# Side-chain swaps in a minibinder against a DUF3127 protein

Let's begin with the surface our binder covers. It is a stretch of beta strands where exposed tyrosine and tryptophan rings lie among charged side chains. It belongs to our target, a DUF3127 domain-containing protein from the FCB group of bacteria, and across it lies a three-helix minibinder of 68 residues.

Here is the target: MDLKITGTVKKLLEEQSGESQKGPWRKQEFILETEGNYPKQICIVQWGDNIDSFGVQIDERVTVSIDIASREYNERWYTDVKAWKVEREGSGGTPPMPDDEPFPDPAESGDGDGDGDDGLPF

And here is the starting binder: GGASAAEEVAPVYRDFQRILERYRRERSKELERQLEDLLAIMSNILSAAPNPAAQEKYREAMRLFAAQ

Folding the sequences together gives this model.
């Protein structure tokens, strides 16, 4: 089931980066304010090339597809909200059709399970 | 929380190193998942409270995991 949130981008936090043997990694969070009578603010993380392809900007209304996961350490739970798709009404209308590029690097993302490869460096 | 990011990351990084050593000798999906969780926890701590020294520990952990 896809989890989606529609809201307005209120803030872009400072991008973080580093190096790995699989190449550089990039991470950036943004704050999305939900719609409705009781707006909430949600800190959403985006990884890697998604930062550029999502292209979120302050004051922009977007619908964000998210993945939510938690893990426990020392009896404390850490939860993150990760964006894997951003949609906009009026952002050009037609989604680009995938072309049959003769050699897109086959997405040997290598791993089909669970970690969806939203630009995570591992 | 109330502790600095360096104080919160340090024990997570030490556990990461310990689990990584076991993973090198005994490859399992459970140990791999534990390593990924520890990386995600360090990332989460740093998102809440950026800290250059703690960030370096995180970068090193990422480098070590990617080398596997």

Every structure I describe, and every gain, loss or lack of change, is a computational estimate rather than a measurement. Each mutant is built from, and compared with, the best binder so far, which I'll call the working design.

## Glu36Pro

Probably, Glu36Pro leaves the binder holding the target far less tightly. The binder's Glu36, in helix 2, has no steady contact with the target, yet with proline there the binder can no longer be placed with confidence. Proline lacks the backbone amide hydrogen that a helix relies on, so the likely damage is to helix 2 itself, which carries much of the interface. We keep the starting design.

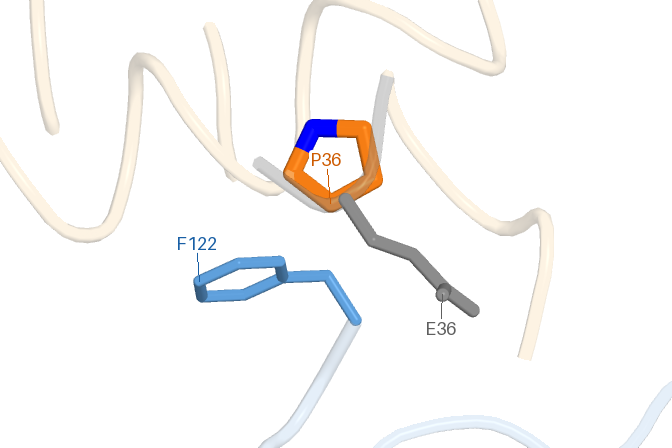
Glu36Pro beside the target's Phe122, with the old side chain in gray, the new one in orange and the target in blue. Dashes in these pictures mark polar contacts in a single prediction; a bond that most other predictions lack is treated as absent in the text.

## Ile41Phe and Arg59Asn

With Ile41Phe and Arg59Asn together, the predicted grip on the target loosens sharply. In the working design, Ile41 on helix 2 nestles among the target's Arg71, Tyr73 and Tyr78, while Arg59 on helix 3 hydrogen-bonds to the target backbone at Ser17.

The mutant finds no reliable position. A phenyl ring may crowd the isoleucine's niche, and asparagine may be too short to reach that backbone, but we can't divide the blame. Neither swap stays.

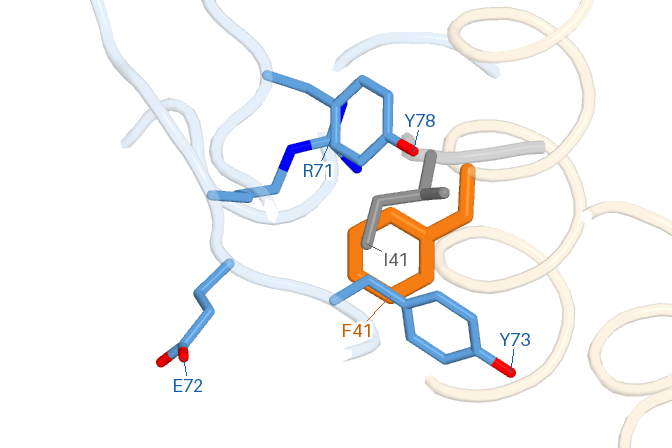
Ile41Phe with the target's Arg71, Glu72, Tyr73 and Tyr78.

## Asp15Trp and Arg59Thr

As for Asp15Trp with Arg59Thr, this binder is predicted to hold the target much more loosely. Asp15, on the binder's first helix, rests against the target's Tyr73 and hydrogen-bonds to it. Tryptophan puts a bulky ring where that small hydrogen-bond acceptor was, and threonine at binder position 59 has little of arginine's reach toward the target's Ser17. Either could matter, and there is no trustworthy complex to tell us which. We drop both.

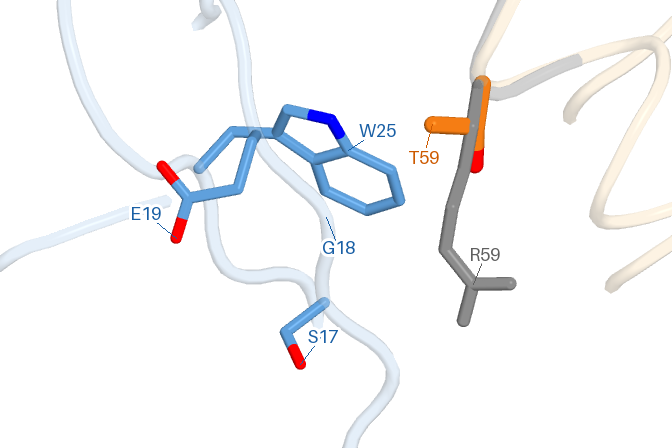
Arg59Thr, with the mutant laid onto the earlier design's pose, near the target's Ser17, Gly18, Glu19 and Trp25.

## Asn44Phe

Given Asn44Phe, we would expect diminished binding. The binder's Asn44, in helix 2, both leans on the target's Tyr78 and hydrogen-bonds to the target backbone at Thr79. Phenylalanine keeps the packing but has no polar group to offer. Farther off, the salt bridge from the binder's Glu8 to the target's Arg76 also disappears. My reading is that packing alone isn't enough at this position, and the asparagine stays.

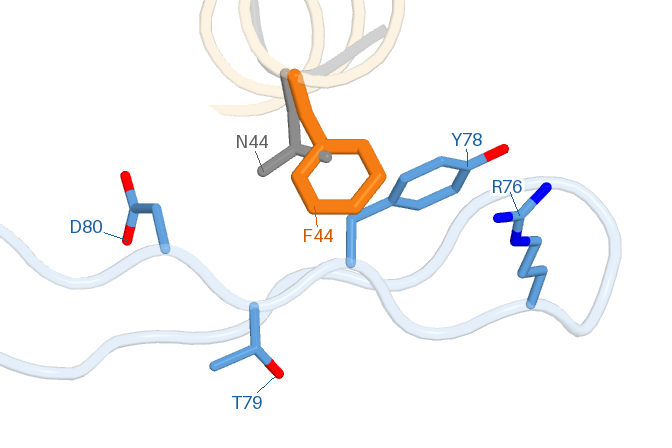
Asn44Phe with the target's Arg76, Tyr78, Thr79 and Asp80.

## Tyr58Trp and Arg59Asn

The modelled complex with Tyr58Trp and Arg59Asn holds together less tightly than the working design's. On binder helix 3, Tyr58 lies against the target's Trp25, and the larger tryptophan reaches the target's Trp47 as well. The binder's Ala66 also settles against the target's Gln21.

Meanwhile, the binder's new Asn59 gives up the hydrogen bond to the target's Ser17 and only grazes its Trp25. That loss may outweigh the added packing, though the pair doesn't isolate it. We carry neither forward.

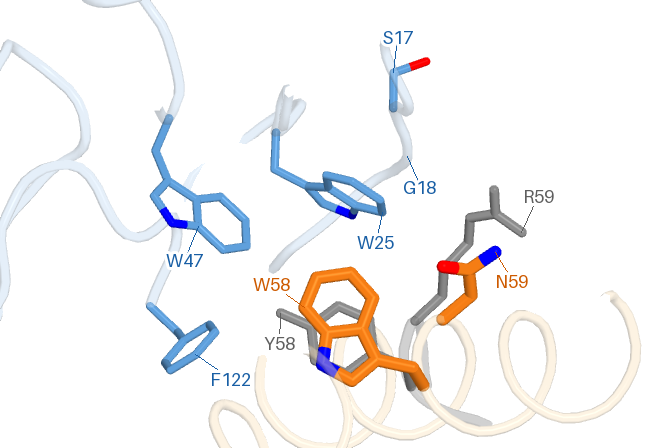
Tyr58Trp and Arg59Asn with the target's Ser17, Gly18, Trp25, Trp47 and Phe122.

## Leu38Pro

Leu38Pro probably leaves the binder with a far weaker hold. The binder's Leu38 presses against the target's Tyr73, and with proline in its place no convincing complex emerges. We are in helix 2 again, and this time the swap plausibly costs us twice, by removing a hydrophobic contact and by distorting the helix. Leucine stays.

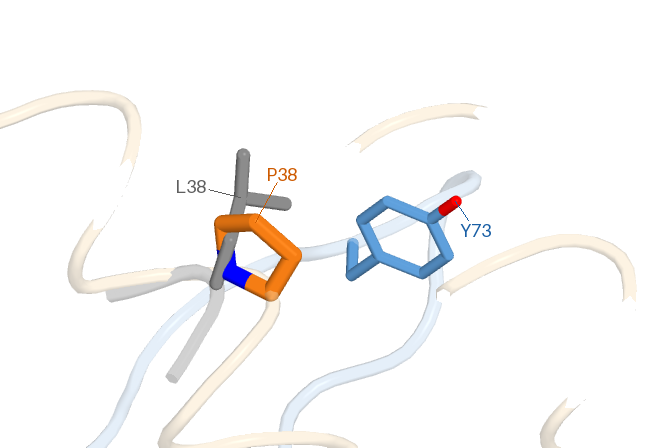
Leu38Pro beside the target's Tyr73.

## Ile45Trp

The computed grip of the Ile45Trp mutant loosens greatly. Ile45, farther along binder helix 2, sits against the target's Tyr78. Tryptophan is hydrophobic too, but much bigger, and the mutant's placement on the target becomes uncertain. I suspect the rigid indole ring doesn't fit the available space. We keep isoleucine.

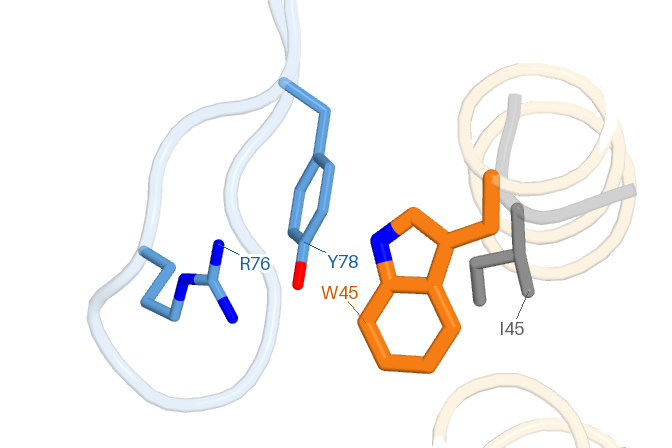
Ile45Trp with the target's Arg76 and Tyr78.

## Glu8Ile and Asp15Pro

Turning to Glu8Ile with Asp15Pro, the prediction is much looser binding. Both swaps fall in binder helix 1, where Glu8 forms a salt bridge with the target's Arg76 and Asp15 hydrogen-bonds to the target's Tyr73. Neither new side chain can make those polar contacts, and proline may bend the helix besides. With no dependable arrangement of the complex, these remain possible causes, and we set both swaps aside.

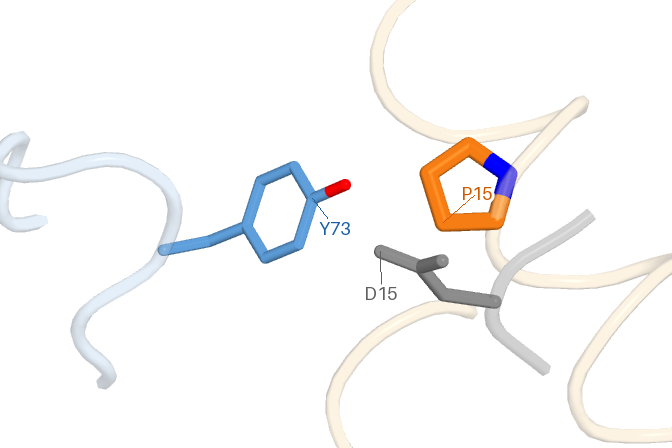
Asp15Pro beside the target's Tyr73.

## Gly1Met and Ile45Leu

Given Gly1Met and Ile45Leu, we would expect essentially unaltered binding. The binder's first residue makes no lasting contact as either glycine or methionine. At binder position 45, leucine meets the target's Tyr78 just as isoleucine does. Set beside the tryptophan mutant, this suggests that the site tolerates a change of shape when size and character are conserved. The working design stays as it is.

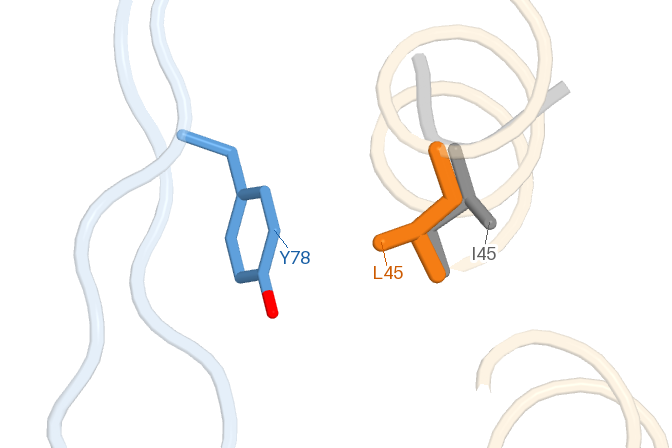
Ile45Leu beside the target's Tyr78.

## Ala66Met

The complex with the Ala66Met mutant is predicted to be tighter than the working design's. Near the end of binder helix 3, Ala66 only brushes the target loop formed by Ser20, Gln21 and Lys22. Methionine makes a real packing contact with that loop's Ser20, so its long, flexible side chain seems to span a gap that alanine leaves open. This swap comes alone and earns the credit. Met66 joins the working design.

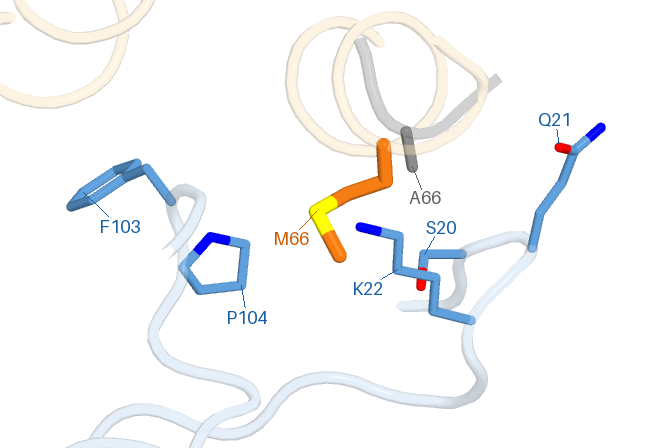
Ala66Met with the target's Ser20, Gln21, Lys22, Phe103 and Pro104.

## Asp37Tyr and Leu38Met

Probably, Asp37Tyr and Leu38Met leave the binder far less tightly attached. In helix 2 of the working design, Asp37 lies against the target's Arg71 and forms a salt bridge with it, while Leu38 meets the target's Tyr73.

The mutant has no well-defined binding position. Tyrosine removes the negative charge facing that arginine, which is a tempting explanation, but methionine could also fit less well than leucine. We take neither.

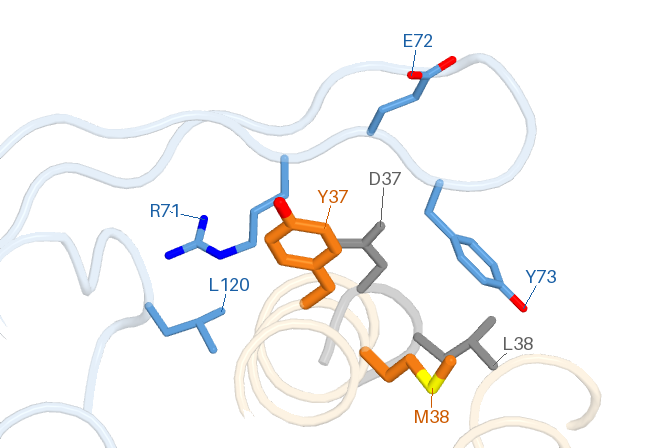
Asp37Tyr and Leu38Met with the target's Arg71, Glu72, Tyr73 and Leu120.

## Tyr58Val

The predicted grip of the Tyr58Val mutant loosens a great deal. The binder's Tyr58 reaches from helix 3 to the target's Trp25, whereas valine makes no consistent contact at all. A new hydrogen bond between the binder's Asn44 and the target's Asp80 doesn't make up the difference. Position 58 appears to need a side chain large enough to reach the target, so tyrosine stays.

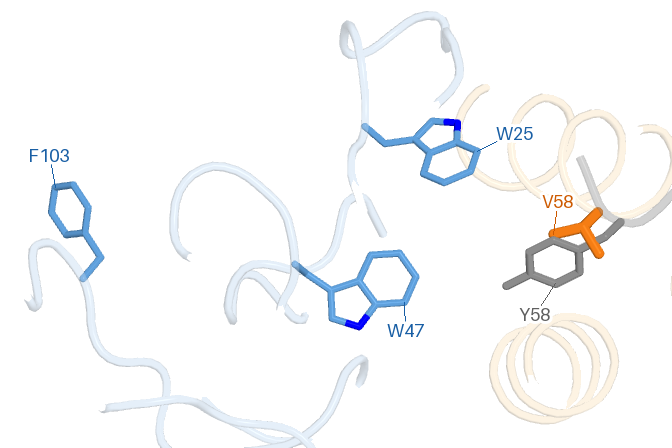
Tyr58Val with the target's Trp25, Trp47 and Phe103.

## Met62Leu

With Met62Leu on this binder, the computed binding is much looser. The binder's Met62, in helix 3, lies against the target's Trp25 and Trp47, and leucine touches the same rings. But the binder shifts on the target, and its Tyr58 comes away from the target's Trp25.

Perhaps unbranched methionine settles against those rings in a way that branched leucine can't without moving the helix. Keeping the same partners doesn't guarantee the same fit. We keep methionine.

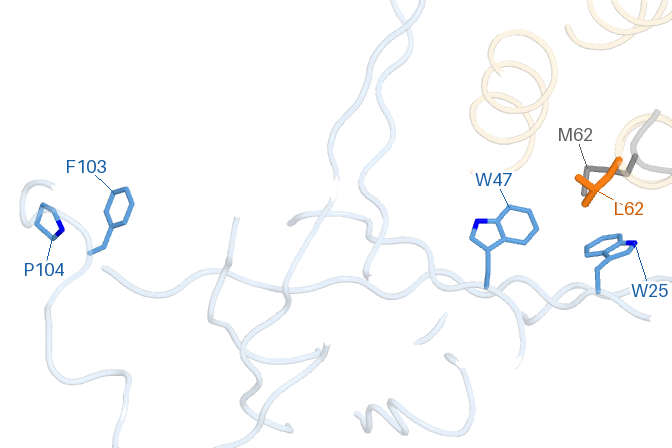
Met62Leu with the target's Trp25, Trp47, Phe103 and Pro104.

## Ser47Tyr

Given Ser47Tyr, we would expect greatly diminished binding. Ser47, near the end of binder helix 2, hydrogen-bonds to the target's Glu29. Tyrosine trades that bond for packing against the target's Leu13, Ile31 and Cys43, and the binder's Tyr58 again loses touch with the target's Trp25. The extra packing apparently can't repay abandoning the glutamate and disturbing the interface elsewhere. We leave this swap behind.

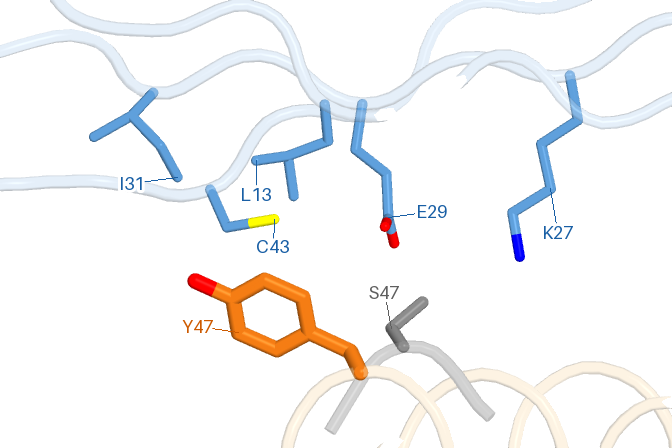
Ser47Tyr with the target's Leu13, Lys27, Glu29, Ile31 and Cys43.

## Ser47Arg and Arg63Asp

The modelled complex with Ser47Arg and Arg63Asp holds together more tightly than the working design's. Where serine offers a hydrogen bond, the binder's Arg47 forms salt bridges with the target's Glu29 and Asp80 and rests on its Cys43. On binder helix 3, Arg63 scarcely reaches the target's Glu19. Aspartate lies against that residue, hydrogen-bonds to its backbone, and also bonds to the target's Trp25.

Other contacts rearrange. The binder's Asn44 switches its hydrogen bond from the target's Thr79 to Asp80, and the binder's Tyr58 leaves the target's Trp25 to bond with Lys27. The binder's Gln68 gains a backbone hydrogen bond with the target's Lys22, while the binder's Ile45 parts from the target's Tyr78.

Better matching of charges and polar groups is a plausible reason for the gain, but the credit belongs to the pair. Both enter the working design.

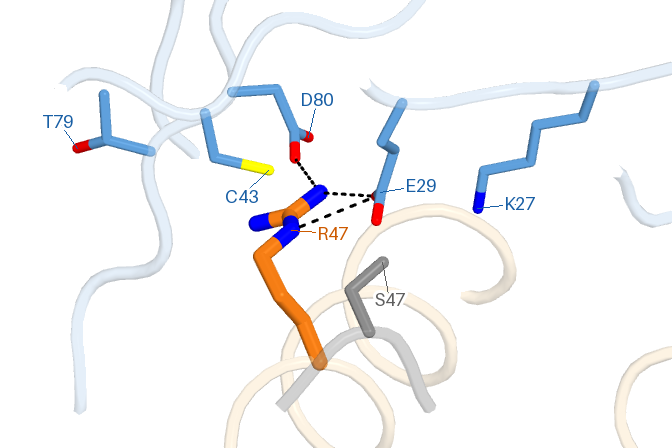
Ser47Arg with the target's Lys27, Glu29, Cys43, Thr79 and Asp80.

## Tyr58Trp

Probably, Tyr58Trp on its own leaves the binder holding the target about as tightly. The binder's Tyr58 now hydrogen-bonds to the target's Lys27. Tryptophan instead lies against the target's Gln16, Trp25 and Lys27, while the binder's Asp63 loses its packing with the target's Glu19. These changes seem to cancel.

That casts suspicion on Arg59Asn in the earlier pairing, although the surrounding design has changed since then. We keep tyrosine.

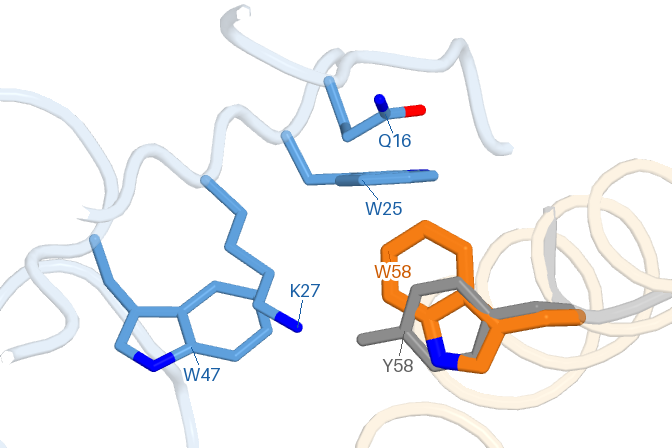
Tyr58Trp with the target's Gln16, Trp25, Lys27 and Trp47.

## Ser47Arg, Arg63Asp and Ala66Met together

Our best design overall carries Ser47Arg, Arg63Asp and Ala66Met. It is predicted to bind far better than the starting binder, and its interface is modelled with confidence.

Here is its sequence: GGASAAEEVAPVYRDFQRILERYRRERSKELERQLEDLLAIMSNILRAAPNPAAQEKYREAMDLFMAQ

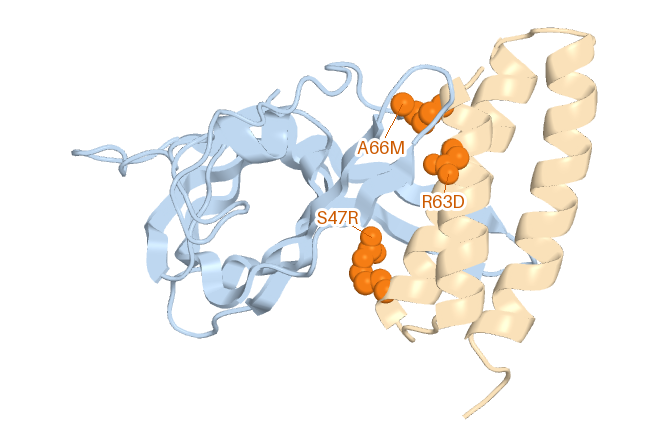
The whole final complex, with the target in pale blue, the binder in pale orange, and the Ser47Arg, Arg63Asp and Ala66Met side chains as orange spheres.

So what does this target want from a binder? Around its Arg71, Tyr73 and Tyr78, the predictions favor keeping the binder's aliphatic Val12, Leu38 and Ile41, flanked by the acidic Asp15 and Asp37. Facing the target's Glu29 and Asp80, they favor a hydrogen-bonding side chain at binder position 44 and arginine at 47, the latter tested only alongside aspartate at 63.

Around the target's Trp25 and Trp47, they favor a large aromatic at binder position 58 and flexible methionines at 62 and 66. In the final complex, Met66 lies against the target's Trp25 and Pro121. The binder's Arg59 is worth keeping too, though it is never swapped alone.

They argue against proline within the contacting helices, bulky rings at binder positions 44, 45 and 47, a small side chain at 58, and even the conservative-looking leucine at 62.